Minibinder design against Heterotrichida profilin

The binder covers a surface formed by the N-terminal and C-terminal helices of profilin from Heterotrichida, along with neighboring loops.

Target sequence: MSWQSYVDQLTTKVTAHGTMEHCVEKAGIVSLADGSIWANTPDFGLYGYSVDVPTEDGASTEPCEINEVDLIRHVANNNGTSNSKAGIRIANERYYAVSHDDKEGTVYLKKNGGGGCLAKCNQCVVFASWNGAVQTAGFHPQPQNPGLCNELVEKVAQYLKSTGY

Starting binder, 88 residues: MKSVEELRKELEELVEKMKKAMEAQDEEAFQKYLKQFLERLKELAKRAKQDGIPPADGRVAKFVVLAMVYLVLRGEDPDETMKEIFSQ

A model of the two together, with the target as the first chain:
Amino acid sequence: MSWQSYVDQLTTKVTAHGTMEHCVEKAGIVSLADGSIWANTPDFGLYGYSVDVPTEDGASTEPCEINEVDLIRHVANNNGTSNSKAGIRIANERYYAVSHDDKEGTVYLKKNGGGGCLAKCNQCVVFASWNGAVQTAGFHPQPQNPGLCNELVEKVAQYLKSTGY
Amino acid sequence: MKSVEELRKELEELVEKMKKAMEAQDEEAFQKYLKQFLERLKELAKRAKQDGIPPADGRVAKFVVLAMVYLVLRGEDPDETMKEIFSQ
């Protein structure tokens, strides 16, 4: 079974003379069970690293270890709530949860200059990001935006859930 | 009825025609090829079901997701189209 077929279509690029970017910037499908990446765009990965975060009293900073594999699964399972003092970090980018939809299992995310959507399926999480500086494909290019990104993540996730994934 | 492999080949050809129409800014040609693409996808879904190929299989899902992309880019709701594709 080829999960890459799902992701490749989200990033279809029209060649020659007019660079047409896809509806989404980055995309990935991640196992809920073990955090393995079933499919991804080349620029999507999940990393481990450390950042400095303010201490509780705000007087200094301390190192905070980040495991994006664990973090993305936690965020998906907890309606956008992070268990890290570093917030939400996916593919080496910081996000803020702006809302969620319990019925659809989605979390809507914002980042500097863009955003993302994360959808919990039965066995996996579907993620895509958008970048407002990048143009979409088609006859009427527009900046990438939450409307297109969120709808595509929702529809792909709905399809996967309908097939038992 | 055409085989899954033949239908997939025809769908790939239609994808290339849609890309060329988009590249040429030929909206009429794109709409024509998208309509043909959606009809062939319905035929693929029917044949794949007969052959025991699950809808989640990439042989089918590739074109389902691509249909979603093209419909969403046009401001159309994929839900009705998806129902029609899997109606049989």

At the outset, binder helix 3 lies across the target's Y6, Q9, L10, L152, V156 and Y159, while helices 1 and 2 meet its F139 loop. All structures and changes in binding here are computed, not measured. Each candidate is built from the best design so far, called the reference, and compared with it. Changes always name binder residues.

In terms of predicted binding, Q25G/V65I is a step backward from the reference. V65 in helix 3 sits against the target's Y6, Q9 and V156, whereas isoleucine meets V14 instead. The binder's M22 and L66 also lose contacts. Loop position 25 only grazes target F139 either way, so a poor fit for the extra methyl at 65 is a plausible cause.

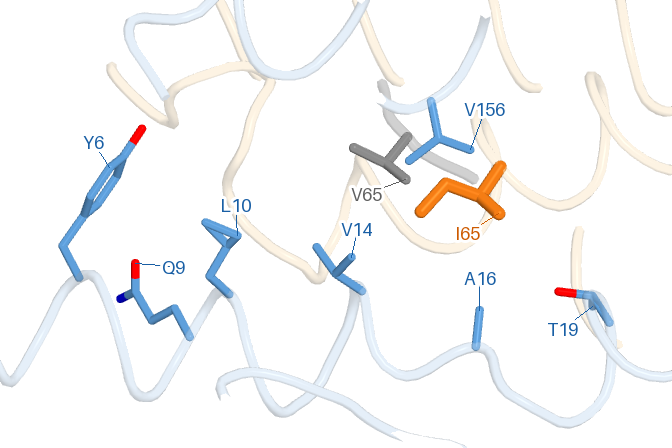
V65I near target Y6, Q9, V14 and V156, with the old side chain gray, the new one orange and target residues blue. The close-ups each come from a single predicted structure, whose polar contacts are dashed; the description keeps to bonds found in a majority of the models.

Looking at A56R/G58P, the computed verdict is unfavorable. Loop residue A56 nestles against the target's T163 and Y165, its backbone hydrogen-bonded to Y6. Arginine gives up that bond and bonds to the backbone of T163 and G164. In helix 3, proline loses glycine's faint contact with target S2 and S5. The binder docks differently, perhaps because this corner cannot absorb bulk or rigidity.

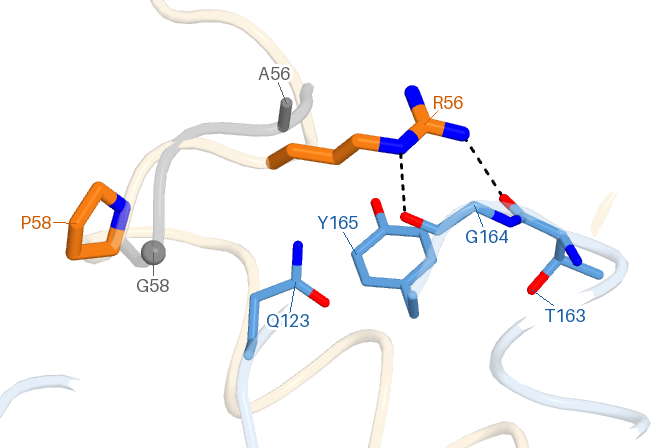
A56R/G58P near target T163, G164 and Y165, with the old binder superposed on the new pose.

A21Q/K62H/F86V is predicted to make the binder hold the target about as well as before. In helix 3, K62 rests on target Q9, while histidine only brushes S5 and Q9. Position 21 in helix 1 stays marginal to F139, and valine in helix 4 keeps the contact F86 makes with Y159. These positions seem to have some latitude.

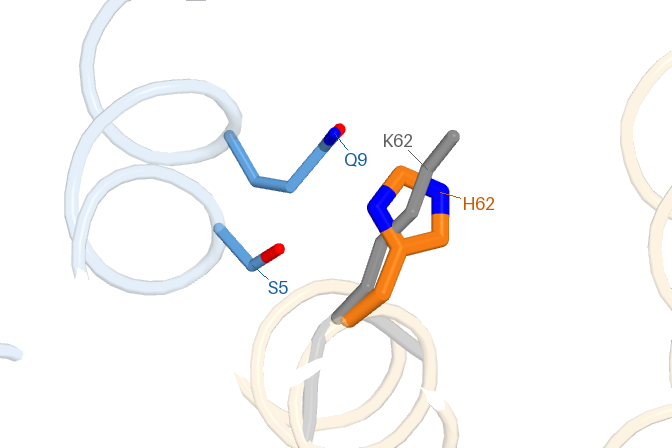
K62H beside target S5 and Q9.

K19F/E43Q/L73M is expected to strengthen the complex, and it becomes the reference. In helix 1, K19 hardly reaches target T12, but phenylalanine lies against target T19. In helix 3, methionine keeps leucine's contact with C23 but not A137. Position 43 in helix 2 has no lasting target contact either way. Binder Q25 settles onto F139, while M22 leaves target M20. The new aromatic contact may help, though no change is tested alone.

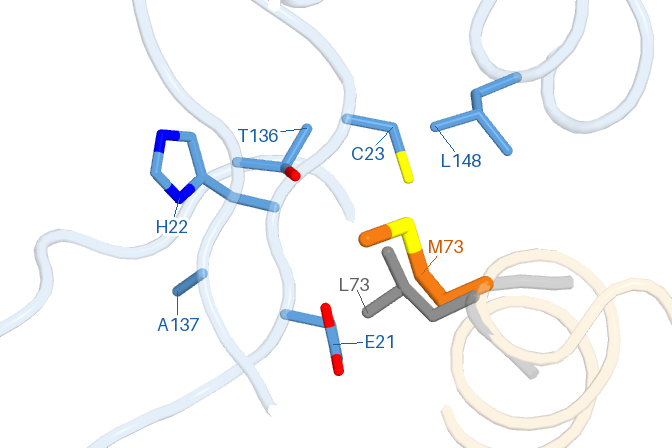
L73M near target C23, A137 and L148.

The M73P/D79E/F86L variant is modelled as binding far less strongly than the reference. The pose shifts, and M73's contact with target C23, the salt bridge from D79 in helix 4 to K155, and F86's contact with Y159 all disappear. Binder Q25 also leaves F139. Proline is a likely culprit, since it lacks the backbone hydrogen that a helix normally uses for bonding.

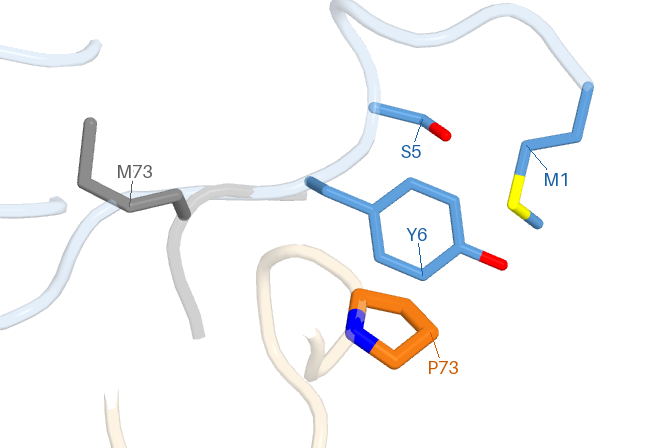
M73P with target M1, S5 and Y6, the old binder superposed on the new pose.

For predicted binding, V65L/M68H is a large step backward. In the reference, these helix 3 residues cover the target's Y6, Q9, K155, V156 and Y159. The candidate has no reliable placement, so its contacts are unknown. Leucine may crowd the valine site, as isoleucine may have done, and a polar histidine ring is a poor stand-in for flexible, nonpolar methionine.

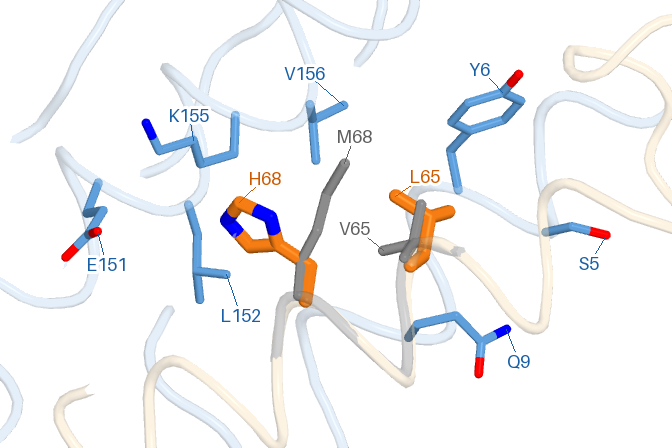
V65L/M68H superposed on the earlier pose, near target Y6, Q9, K155 and V156.

For A56E/A61L, the computed verdict is strongly unfavorable. Glutamate hydrogen-bonds to target Y165 but loses alanine's backbone bond to Y6 and its contacts with M1 and T163. In helix 3, position 61 moves from Y6 to Y159, and binder V65 comes away from Y6, Q9 and V156. The small alanines probably let the helix sit close to the target.

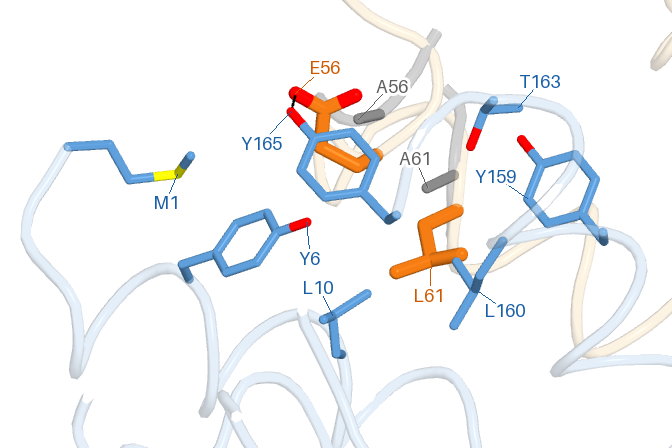
A56E/A61L near target Y6, Y159, T163 and Y165.

Q25M/V72W/D79Q is predicted to make the binder hold the target much worse. In the reference, Q25 touches target F139, V72 in helix 3 fits against L148, E151 and L152, and D79 pairs with K155. No trustworthy pose emerges for the candidate. Tryptophan may be too large for the valine site, but the other changes could contribute.

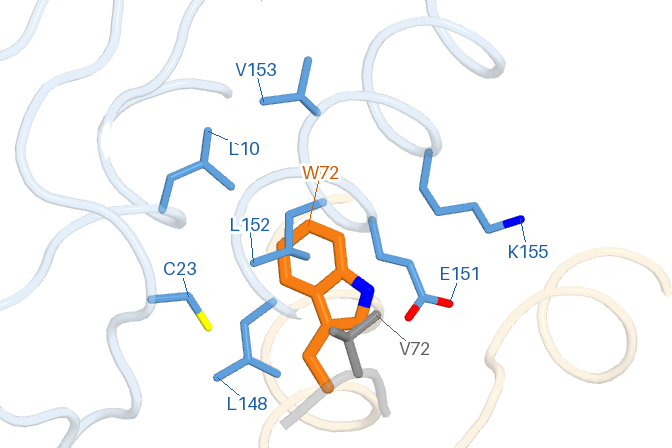
V72W superposed on the earlier pose, near target L148, E151 and L152.

M73R/D77E is expected to weaken the complex greatly. Arginine puts a charge where methionine meets the target's C23, and loop position 77 stays acidic where the reference already lies close to the target's acidic E151. Either could be costly, but the binder cannot be placed with confidence, so contacts cannot settle it.

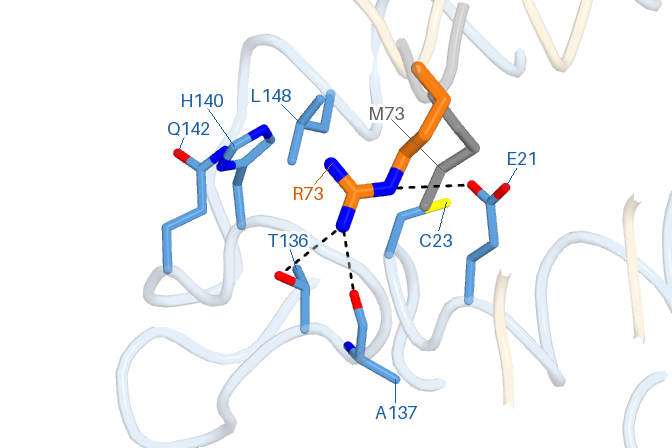
M73R near target E21, C23, A137 and L148.

The A21S/F86W variant appears, in the prediction, to bind about as strongly as the reference. Serine skims target F139 as alanine does, and tryptophan keeps the contact with Y159. Since valine does too, position 86 seems to accept nonpolar side chains of quite different sizes.

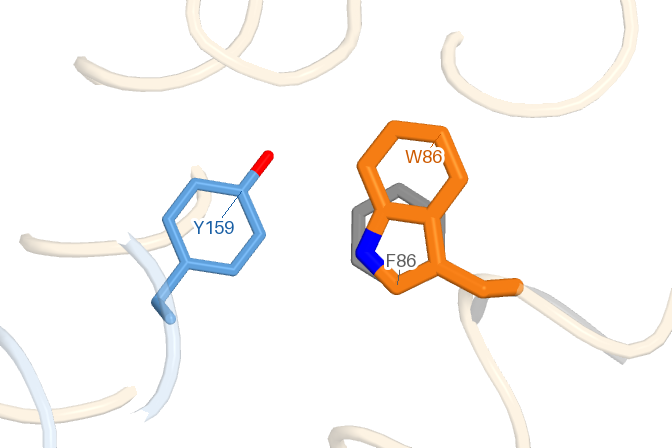
F86W beside target Y159.

In terms of predicted binding, L66R/D79S is an improvement, and it becomes the reference. L66 in helix 3 simply leans on target Q9. Arginine keeps that contact, hydrogen-bonds to both the side chain and backbone of Q9, and forms a salt bridge with E21. Serine gives up D79's salt bridge to K155, which binder D77 engages in the new reference. Arginine's fit to these polar neighbors probably drives the gain, although the two changes are not separated.

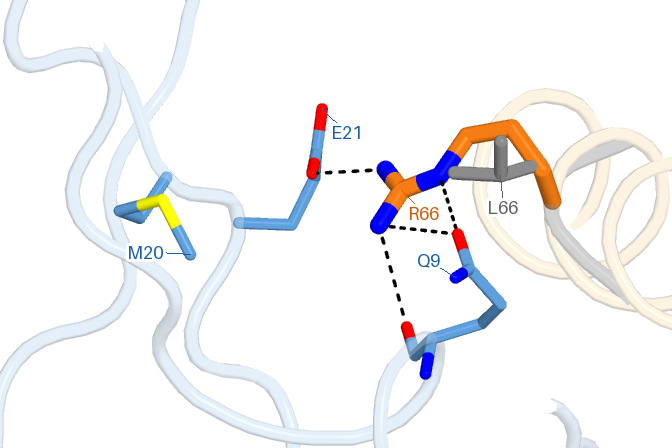
L66R near target Q9, M20 and E21.

Looking at M22Y/F30H/M73L, the computed verdict is neutral. Tyrosine in helix 1 keeps methionine's contacts with target G138 and F139 and adds M20, while histidine in helix 2 still meets F139. Leucine retains C23 but loses L148, and binder D77 loses its salt bridge to K155. The changes may each matter little, or may offset one another.

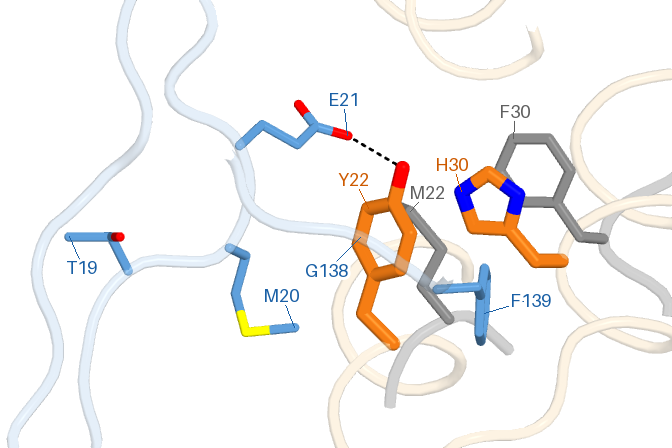
M22Y/F30H near target M20, G138 and F139.

P55L/V69I/Y70T is predicted to make the binder hold the target far worse. The backbone of loop position 55 bonds to target Y165 instead of Y159. In helix 3, position 69 moves from E21 to L10, and position 70 trades a glancing contact with E21 for a hydrogen bond to Y6. These contacts belong to a different docking arrangement, possibly because the loop has lost its proline's rigidity.

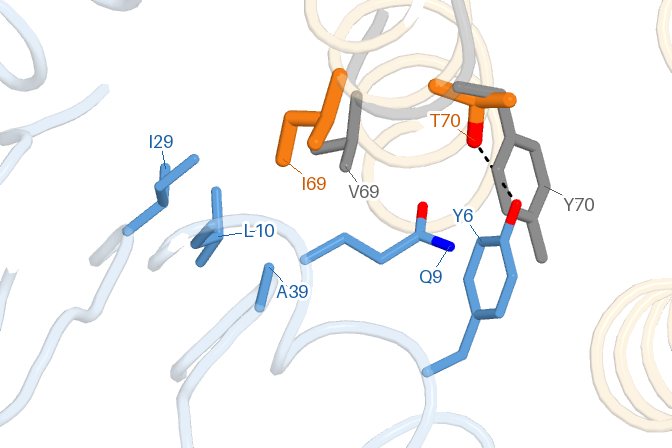
V69I/Y70T near target Y6, Q9 and L10, with the old binder superposed on the new pose.

F30W/P55M/V69Y is expected to weaken the complex severely. Tryptophan still meets target F139, and methionine keeps the backbone bond to Y159 but loses proline's contact with T163. Tyrosine extends beyond E21 to C23 and L152, while binder R66 loses its bond to the Q9 backbone. The larger ring may disturb the seating of helix 3 despite touching more of the target.

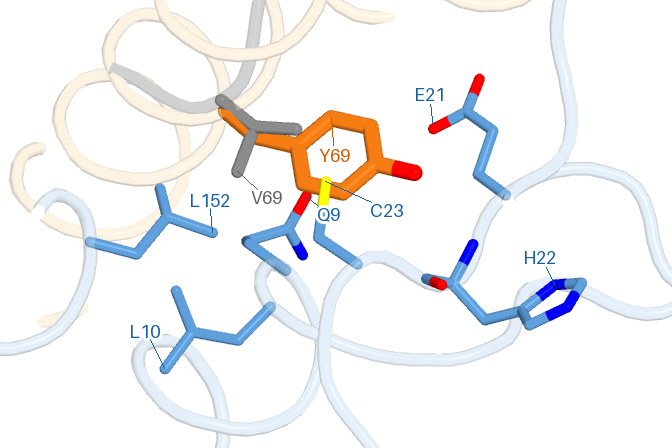
V69Y near target E21, C23 and L152.

The K62I/M68I/V72L variant is modelled as binding much less strongly than the reference. Position 62 moves from target Q9 to Y6, position 68 trades Y159 for L152, and position 72 loses L148. The pose shifts, taking binder F19 away from T15, its partner in the reference, and A56 away from Y6 and T163. Side-chain shape evidently matters along helix 3, since all the replacements are nonpolar.

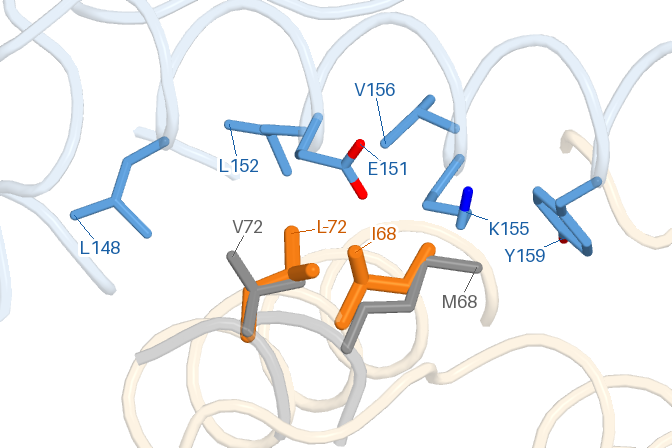
M68I/V72L near target L148, L152, V156 and Y159.

For predicted binding, F19K/G58P/M73E is a step backward. Lysine loses phenylalanine's contact with target T15 and only brushes K13 and M20. Proline presses closer than glycine to M1 and S2. Glutamate keeps C23 but loses L148, and the salt bridge from binder D77 to K155 disappears. Replacing nonpolar contacts with charges probably costs something, though G58P has now appeared in two weaker candidates.

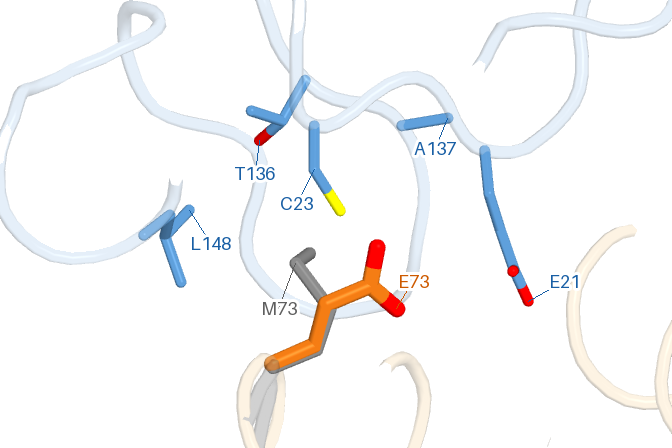
M73E near target E21, C23 and L148.

The best design overall carries K19F/E43Q/L73M and L66R/D79S. It has a confidently modelled interface and is predicted to bind far better than the starting binder.

Final sequence: MKSVEELRKELEELVEKMFKAMEAQDEEAFQKYLKQFLERLKQLAKRAKQDGIPPADGRVAKFVVRAMVYLVMRGEDPSETMKEIFSQ

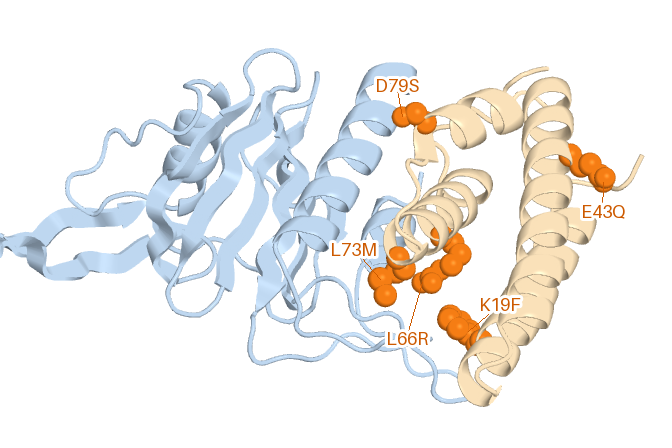
The final complex, with the target pale blue, the binder pale orange and side chains that differ from the start as orange spheres.

The predictions favor a closely fitted helix 3, though every lesson comes from combined changes. That means small A61 against target Y6, V65 against Y6, Q9, L10 and V156, flexible M68 across K155, V156 and Y159, compact V69 beside E21, and V72 against L148, E151 and L152. Position 73 suits methionine or leucine near target C23. Binder P55 and A56 anchor the preceding loop through backbone bonds to target Y159 and Y6.

Around this core, the predictions favor arginine at 66 for target Q9 and E21, and phenylalanine at 19 near T15. Binder positions 22 and 30 cover target F139 with some freedom, positions 21 and 86 are tolerant, and the salt bridge from 79 appears dispensable. They weigh against larger side chains at 56, 61, 65, 69 and 72, replacing P55 or M68, proline at 58 or 73, and a charge at 73.